# Side-chain changes in a minibinder against a bacterial serine aminopeptidase S33 domain-containing protein

The target is a serine aminopeptidase S33 domain-containing protein from bacteria.

Target sequence: MSDVIGKEHWTTKGDVRLFMWEKYVGSPEGKPAALFVHGSSMASQPTFDLTVPGRPHSSVMDWFAEHGFTCWSVDMEGYGRSDKKRDITCDIPNGADDLAAATDYILKTRGIQSFLVYGISSGALRAALFAQNHPDRVARLALDAFVWTGEGSPTLEQRRKKLPQFLASKRRPIDRAFVYSIFERDHPDCAEKRVVDAFADAILSLDDSMPNGTYIDMCSKLPIVDPEKITVPTIVMRGQFDGIAGFEDLMKFFDKLPNPDKQFTVMSGISHASFQQKNYMLVYHILHSWFTQPDPAYKA

Starting binder sequence: MRLRELLKKAVFEIVYGKPKLTPEEKREFFEIIGEPYDPDATDLEALNAAWRYARAKGLEDLYDSALREVAKQQ

Computed backbone of the complex, before any changes:
């Protein structure tokens, strides 16, 4: 049975309240700290702390806590248990500011200055921009389902045709059919129905709409991240079947990263929502290897 | 405001999937934003170049205005 301890935390970014979730075994003191950053259409706990009966290690936060990490996730402004009060779209730069506020709090509360950061989809854009702006707070960066320019993305090509809809309001409604579409559009055999159902239940228990800012950004304001300004060690993780994250777009991004401590991996049997797929344990082991990799002994 | 008009045409191409920039206008667009002219640039490459320029010059409001104006042309 899991001895994982979970703790709720709250901080502010100005007048905006942000919810954070912490998990660890025993004591968090002296452990490497992982920070998980969610995407456009779901809050943090559905993404990173999902429980599915009969699915071992379904929560990535539990699995890493059980492997000697202290784990954190943050609901971005406009999502989940964080404030949804401001009349804004909650764009990707706003999310990078949320991470700055969250990590300020964690430093004050736990004395943790530097994080092993994982971001997925628009969360990867938030994480990359955060690392660009606060390299002293990021020990190693993992960018899953990432987009640089958006070239070669069939899903973003279709999404751009709906840009007028996203610009017409601050938020878009979501429902079960939308959540199912995340798993149906690329390669549906990558996911189990019961996992997708549990994911939809968890998402919709917290939100019936999502901010439009990340969709507007990804449709019309790329690149947001300058790879030449990301100086921290970085892994780019791409699902084999991901219809949003263009393979050549990511290879060009990867080539431009200045830190030679960098890796690129294709994750077999994964589409876009990496932790909710049949091959989720492959993703955990890749990420664990990256997070535990020592700094290179030789630097030219 | 020649940049604004060319940007609206570039946004129109992305949103509605219809050519709007002539070859001469595309060349002019790349000259204004200070990038090498690429006659084979995709609509998305042109739009991304415009966004980089707008961000670098503090012209995000102009860029947003063009997006919203084109979005209303249904």
């Amino acid at each position: 049975m899991s001895d994982v301890i979970g703790k709720e935390h709250w901080t502010t970014k100005g007048d905006v309240r942000l919810f954070m979730w912490e998990k660890y075994v025993g004591s968090p003191e002296g452990k490497p700290a992982a920070l998980f950053v969610h995407g456009s259409s779901m809050a943090s706990q559905p993404t990173f702390d999902l429980t599915v009966p009969g699915r071992p290690h379904s929560s990535v936060m539990d699995w890493f806590a059980e492997h000697g990490f202290t784990c954190w996730s943050v609901d971005m402004e406009g999502y989940g248990r964080s404030d949804k009060k401001r009349d804004i779209t909650c764009d990707i730069p706003n999310g990078a500011d949320d991470l700055a506020a969250a990590t300020d709090y964690i430093l004050k509360t736990r004395g943790i200055q530097s994080f092993l950061v994982y971001g997925i989809s628009s969360g990867a854009l938030r994480a990359a921009l955060f690392a660009q702006n606060h390299p002293d707070r990021v020990a190693r960066l993992a960018l899953d389902a990432f987009v640089w320019t958006g070239e070669g993305s069939p899903t973003l090509e279709q999404r751009r045709k709906k840009l007028p809809q996203f610009l017409a309001s601050k938020r878009r409604p979501i429902d079960r059919a939308f959540v199912y579409s995340i798993f149906e559009r690329d390669h549906p055999d990558c996911a189990e129905k019961r996992v997708v159902d549990a994911f939809a239940d968890a998402i919709l228990s917290l939100d019936d709409s999502m901010p439009n800012g990340t969709y507007i950004d990804m449709c019309s304001k790329l690149p947001i991240v300058d790879p030449e300004k990301i100086t921290v060690p970085t892994i780019v993780m791409r699902g084999q079947f991901d219809g949003i994250a263009g393979f050549e777009d990511l290879m060009k991004f990867f080539d431009k990263l200045p830190n030679p401590d960098k890796q690129f991996t294709v994750m077999s049997g994964i589409s876009h929502a990496s932790f909710q797929q049949k091959n989720y344990m492959l993703v955990y082991h890749i990420l664990h290897s990256w997070f535990t990799q020592p700094d290179p002994a030789y630097k030219a | 405001m020649r940049l604004r008009e060319l940007l609206k045409k570039a946004v129109f191409e992305i949103v509605y999937g219809k050519p709007k920039l002539t070859p001469e206008e595309k060349r002019e667009f790349f000259e204004i934003i200070g990038e090498p002219y690429d006659p084979d640039a995709t609509d998305l490459e042109a739009l991304n170049a415009a966004w980089r320029y707008a961000r670098a010059k503090g012209l995000e409001d102009l860029y947003d205005s063009a997006l919203r104006e084109v979005a209303k042309q249904q």

All structures and binding effects described here are inferred by computation rather than observed in experiments.

## R68Q

R68Q, in binder helix 4, increases predicted affinity over the starting design. Arg68 lies against target Leu167 and hydrogen-bonds to its backbone, whereas Gln68 only grazes it. A long, charged side chain may be costly beside this hydrophobic residue, but the contacts alone do not explain the gain. This variant becomes the parent, the design on which further changes are made and judged.

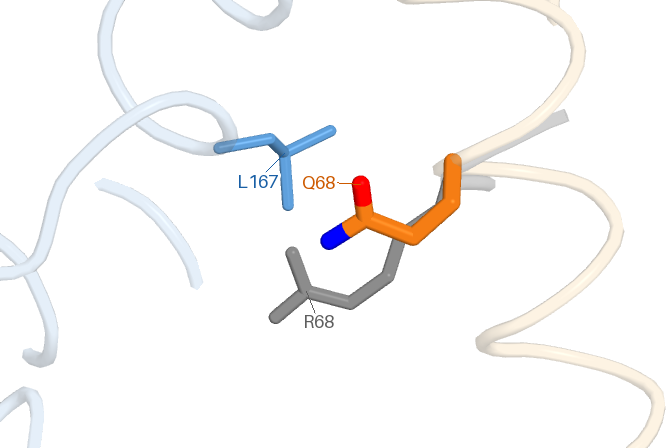
R68Q beside target Leu167, with the old side chain in gray, the new one in orange and the target in blue. Here and below, any dashes link polar atoms that lie close in one sampled model; the text counts only contacts that most of the models share.

## V15D

Predicted affinity decreases sharply with V15D in helix 1. Binder Val15 rests on target Leu163 and Pro164, and aspartate keeps only the proline contact. Although binder Leu67 gains contact with target Leu167, placing a carboxylate on a nonpolar patch probably carries a much larger cost in lost hydration. The parent keeps valine.

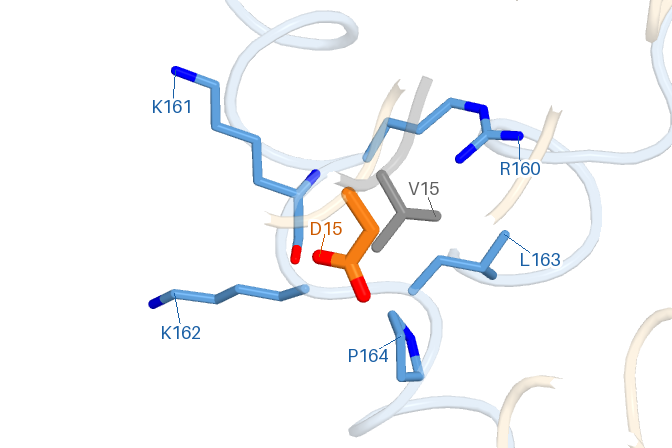
V15D with target residues Arg160 through Pro164.

## L44I

The helix 3 change L44I decreases predicted affinity. Binder Leu44 touches both Glu151 and Arg160 of the target, while isoleucine reaches only Arg160. The two side chains are equal in size, but isoleucine branches nearer the backbone, a shape that may fit this site less well. The change is dropped.

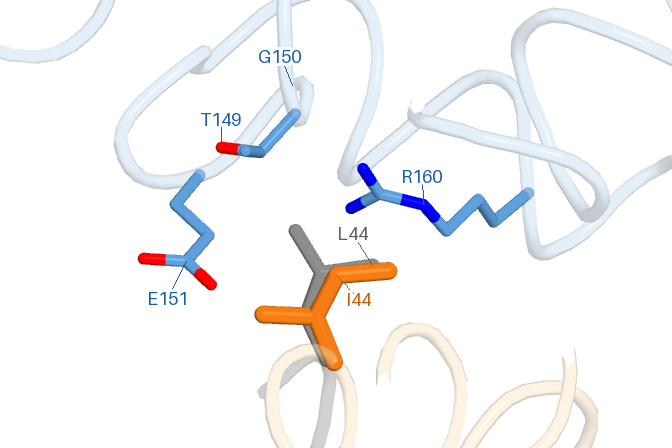
L44I with target Thr149, Gly150, Glu151 and Arg160.

## L44I, E45R and L47F

Combining L44I, E45R and L47F in helix 3 gives a decrease in predicted affinity. Here binder Ile44 retains both target partners, Glu151 and Arg160. Arg45 replaces a like-charge pairing with a salt bridge to target Glu151, and Phe47 settles against target Ser220, which Leu47 only skims.

These apparently favorable contacts do not account for the result. L44I is unfavorable alone and may contribute, but the three effects cannot be separated. None of the changes is kept.

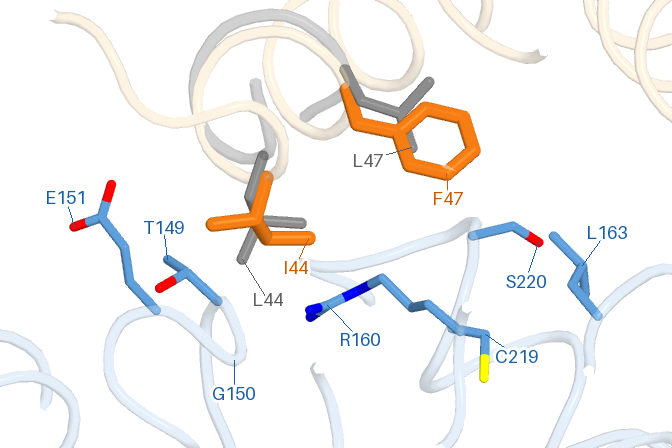
L44I and L47F among target residues including Glu151, Arg160, Cys219 and Ser220.

## Y16P

Y16P, in helix 1, leaves predicted affinity essentially unchanged. Binder Tyr16 has marginal contact with target Pro164, whereas proline sits against target Lys161. Elsewhere, binder Arg55, Leu67 and Val70 gain packing with target Ile224, Leu167 and Pro164, respectively, while binder Glu45, Arg52 and Ala71 lose it with target Glu151, Pro223 and Pro164. Proline can distort a helix, and the pattern suggests a shift whose gains and losses cancel. Tyr16 stays.

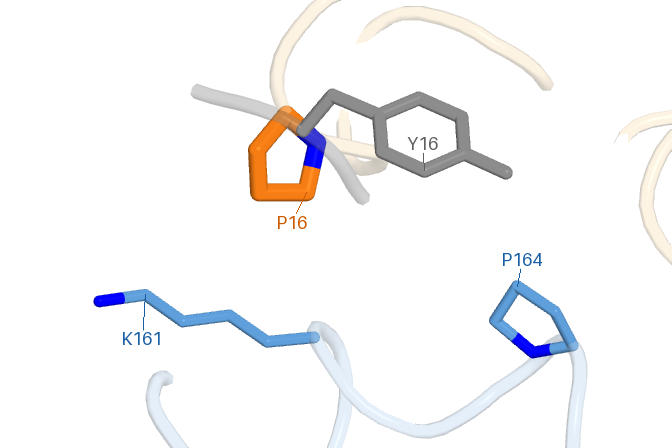
Y16P with target Lys161 and Pro164.

## Y63H

A large decrease in predicted affinity follows Y63H in helix 4. Binder Tyr63 hydrogen-bonds to the backbone of target Ser220. Histidine loses this bond and scarcely reaches Ser220 or its neighbor Lys221, probably because its smaller, more polar ring cannot span the gap. The parent is retained.

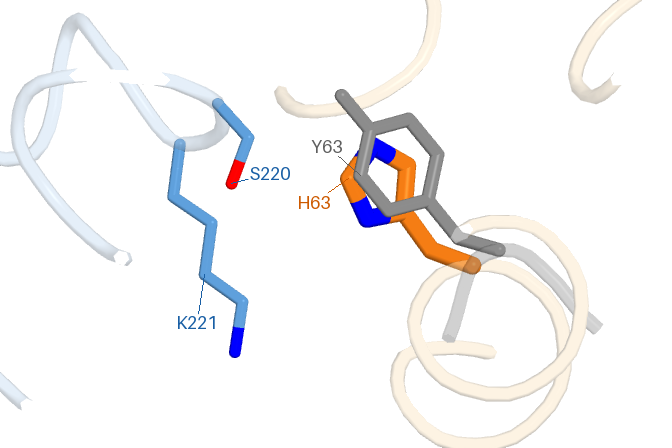
Y63H with target Ser220 and Lys221.

## E45Q

With E45Q in helix 3, predicted affinity increases. Binder Glu45 holds a negative charge close to that of target Glu151. Glutamine, similar in size but neutral, preserves the packing and adds a hydrogen bond to Glu151. Exchanging repulsion for a compatible polar contact is the likely benefit. The new parent carries R68Q and E45Q.

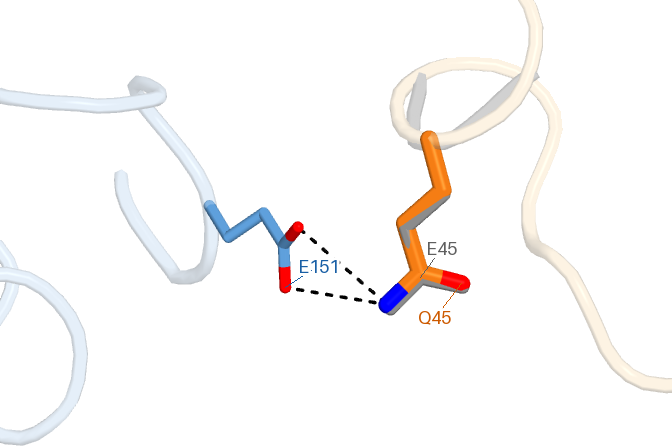
E45Q beside target Glu151.

## Y63F

The Y63F variant shows decreased predicted affinity. Phenylalanine preserves this helix 4 position's packing against target Ser220 and Lys221, but it lacks the hydroxyl, and the hydrogen bond to the Ser220 backbone disappears. An added contact between binder Leu67 and target Leu167 does not make up the difference.

The penalty is milder than that of histidine, which keeps neither the bond nor close packing. Both the ring and the hydroxyl therefore appear to contribute, and tyrosine is kept.

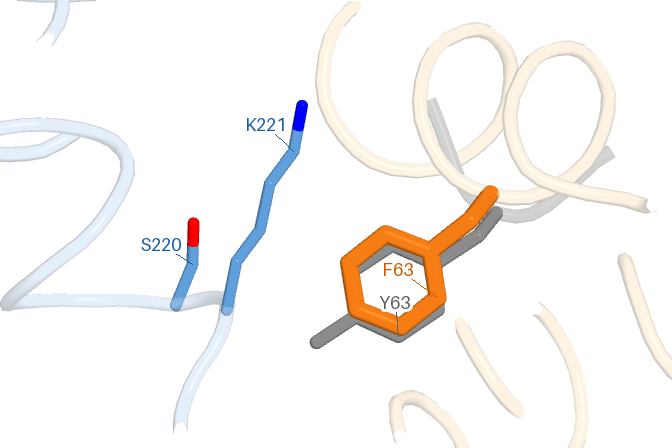
Y63F with target Ser220 and Lys221.

## R4F, L21A and F29L

Together, R4F in helix 1, L21A in a loop and F29L in helix 2 increase predicted affinity. None of these binder positions touches the target consistently, before or after the change. The interface does gain a contact between binder Leu67 and target Leu167, but that also appears in unfavorable variants and is not a sufficient explanation. An indirect effect on the binder's fold is possible, though no single change can be credited. All three pass into the parent.

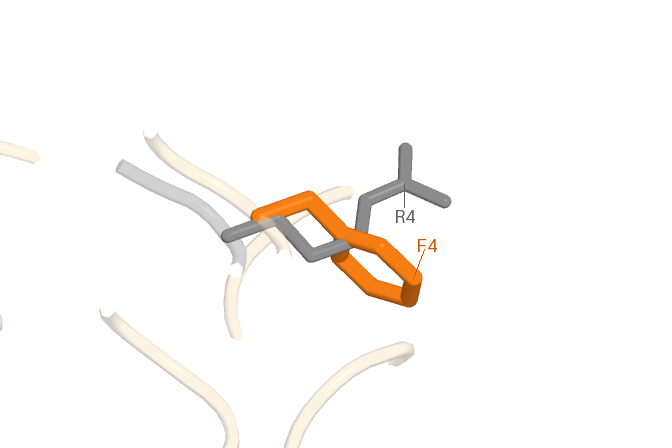
R4F, with no target residue near enough to be drawn.

## I14D

Introducing I14D into helix 1 decreases predicted affinity. Binder Ile14 leans on target Arg160, yet aspartate finds no lasting partner despite its complementary charge. Binder Val15 also loses target Leu163 and Pro164, and binder Gln45 loses its packing with target Glu151.

In exchange, binder Tyr16 and Leu67 meet target Leu163, and binder Asn48 hydrogen-bonds to the backbone of target Leu222. This rearrangement suggests that Ile14 helps seat helix 1. The variant is set aside.

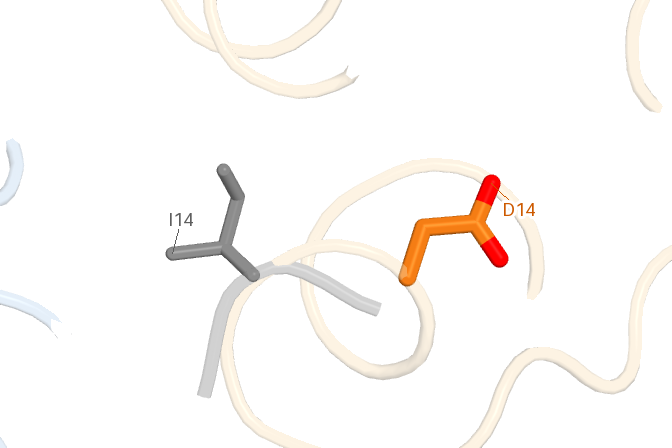
I14D, with the old binder overlaid on the new pose and no target residue close enough to show.

## I14W

At the same position, I14W decreases predicted affinity. Tryptophan maintains the contact with target Arg160 but gains no other partner for its extra bulk. Taken with I14D, this suggests a preference for a compact nonpolar side chain, perhaps one that fits along the arginine's aliphatic stem. Ile14 remains.

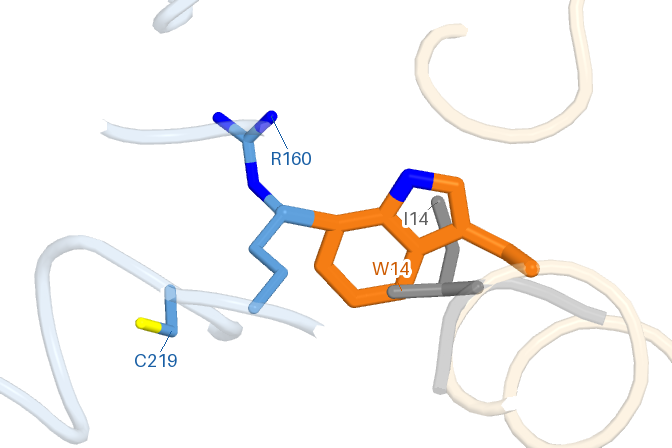
I14W with target Arg160 and Cys219.

## R55V

Predicted affinity holds about steady with R55V in helix 3. Binder Arg55 touches target Ile224 and hydrogen-bonds to its backbone, while valine makes no persistent target contact. The bond may be worth little once the cost of ordering and dehydrating a flexible arginine is paid. The change is not carried forward.

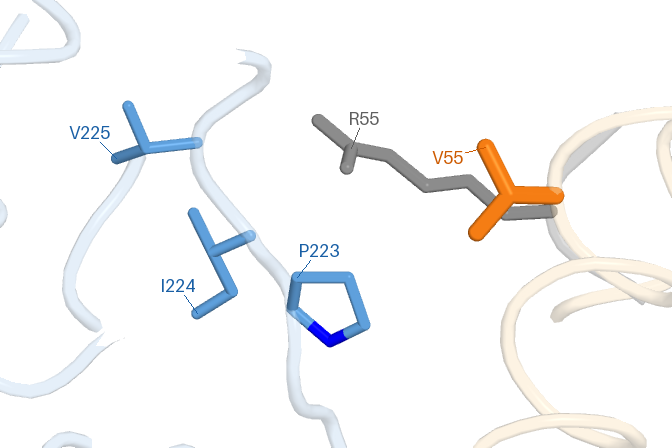
R55V with target Pro223, Ile224 and Val225.

## D64L

D64L, in helix 4, brings a decrease in predicted affinity. Binder Asp64 forms a salt bridge with target Lys221, whereas leucine merely brushes target Leu167. Packing is also lost between binder Tyr63 and target Lys221, and between binder Leu67 and target Leu167. The charge pair may thus steady neighboring contacts as well as supply attraction. The parent keeps aspartate.

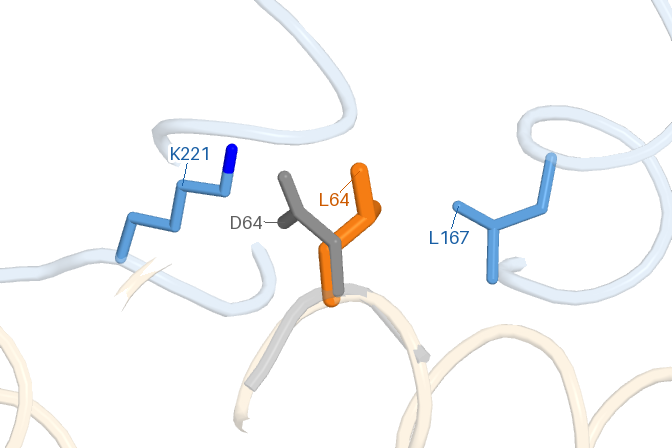
D64L with target Leu167 and Lys221.

## V15E

The helix 1 change V15E greatly decreases predicted affinity. Glutamate gives up valine's contacts with target Leu163 and Pro164 and forms no stable replacement. Binder Ile14 loses target Arg160, while target Glu151 loses its packing with binder Leu44 and its hydrogen bond with binder Gln45.

New contacts from binder Thr42 to target Glu157, including a hydrogen bond, and from binder Asp43 to target Arg160 point to a shifted pose. Both acidic residues fare badly at position 15, so charge is a likelier cause than length. The change is discarded.

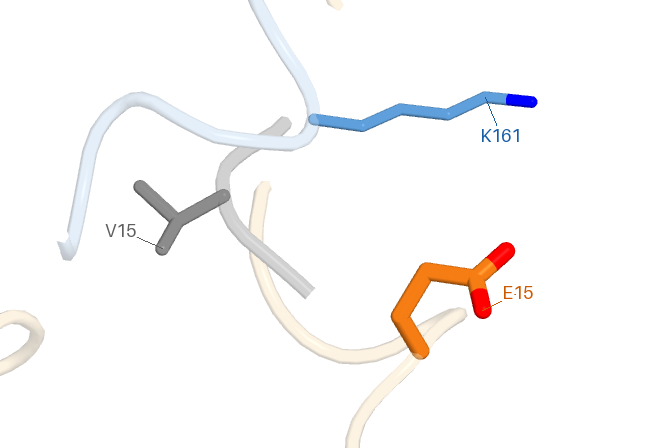
V15E near target Lys161, with the old binder overlaid on the new pose.

## The final design and what the predictions favor

The best design carries R4F, L21A, F29L, E45Q and R68Q. Its predicted affinity is far higher than that of the starting design, and its interface is modelled with confidence.

Final binder sequence: MRLFELLKKAVFEIVYGKPKATPEEKRELFEIIGEPYDPDATDLQALNAAWRYARAKGLEDLYDSALQEVAKQQ

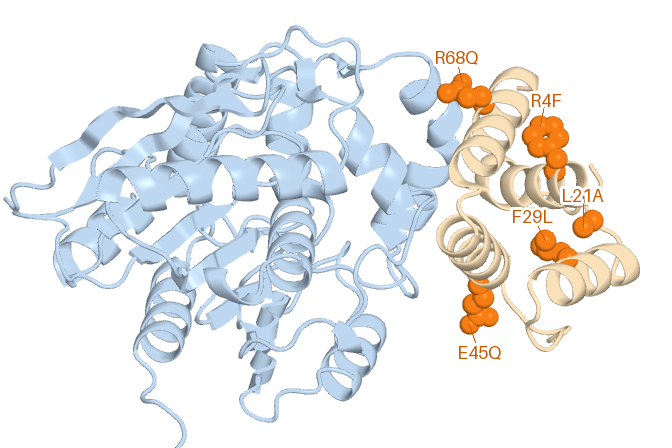
The final complex, with the target in pale blue, the binder in pale orange and side chains that differ from the start as orange spheres.

In binder helix 1, the predictions favor compact nonpolar side chains: Ile14 against target Arg160, and Val15 against target Leu163 and Pro164. In helix 3, they favor Leu44 spanning target Glu151 and Arg160, with a neutral hydrogen-bonding partner for Glu151 at position 45. Binder Asn48 bonds to the target backbone at Thr149, and Trp51 at Lys221 and Pro223, although no variant tests their importance. In helix 4, the preferred residues are Tyr63, offering both a ring and a hydroxyl to target Ser220, and Asp64, pairing with target Lys221.

Binder positions 16 and 55 tolerate the changes tried, and glutamine is preferred to arginine at 68, so not every modelled hydrogen bond needs preserving. The predictions argue most strongly against acidic residues at 15 and histidine at 63. They also disfavor aspartate or tryptophan at 14, isoleucine at 44, a negative charge at 45, removal of the hydroxyl at 63 and loss of the salt bridge at 64.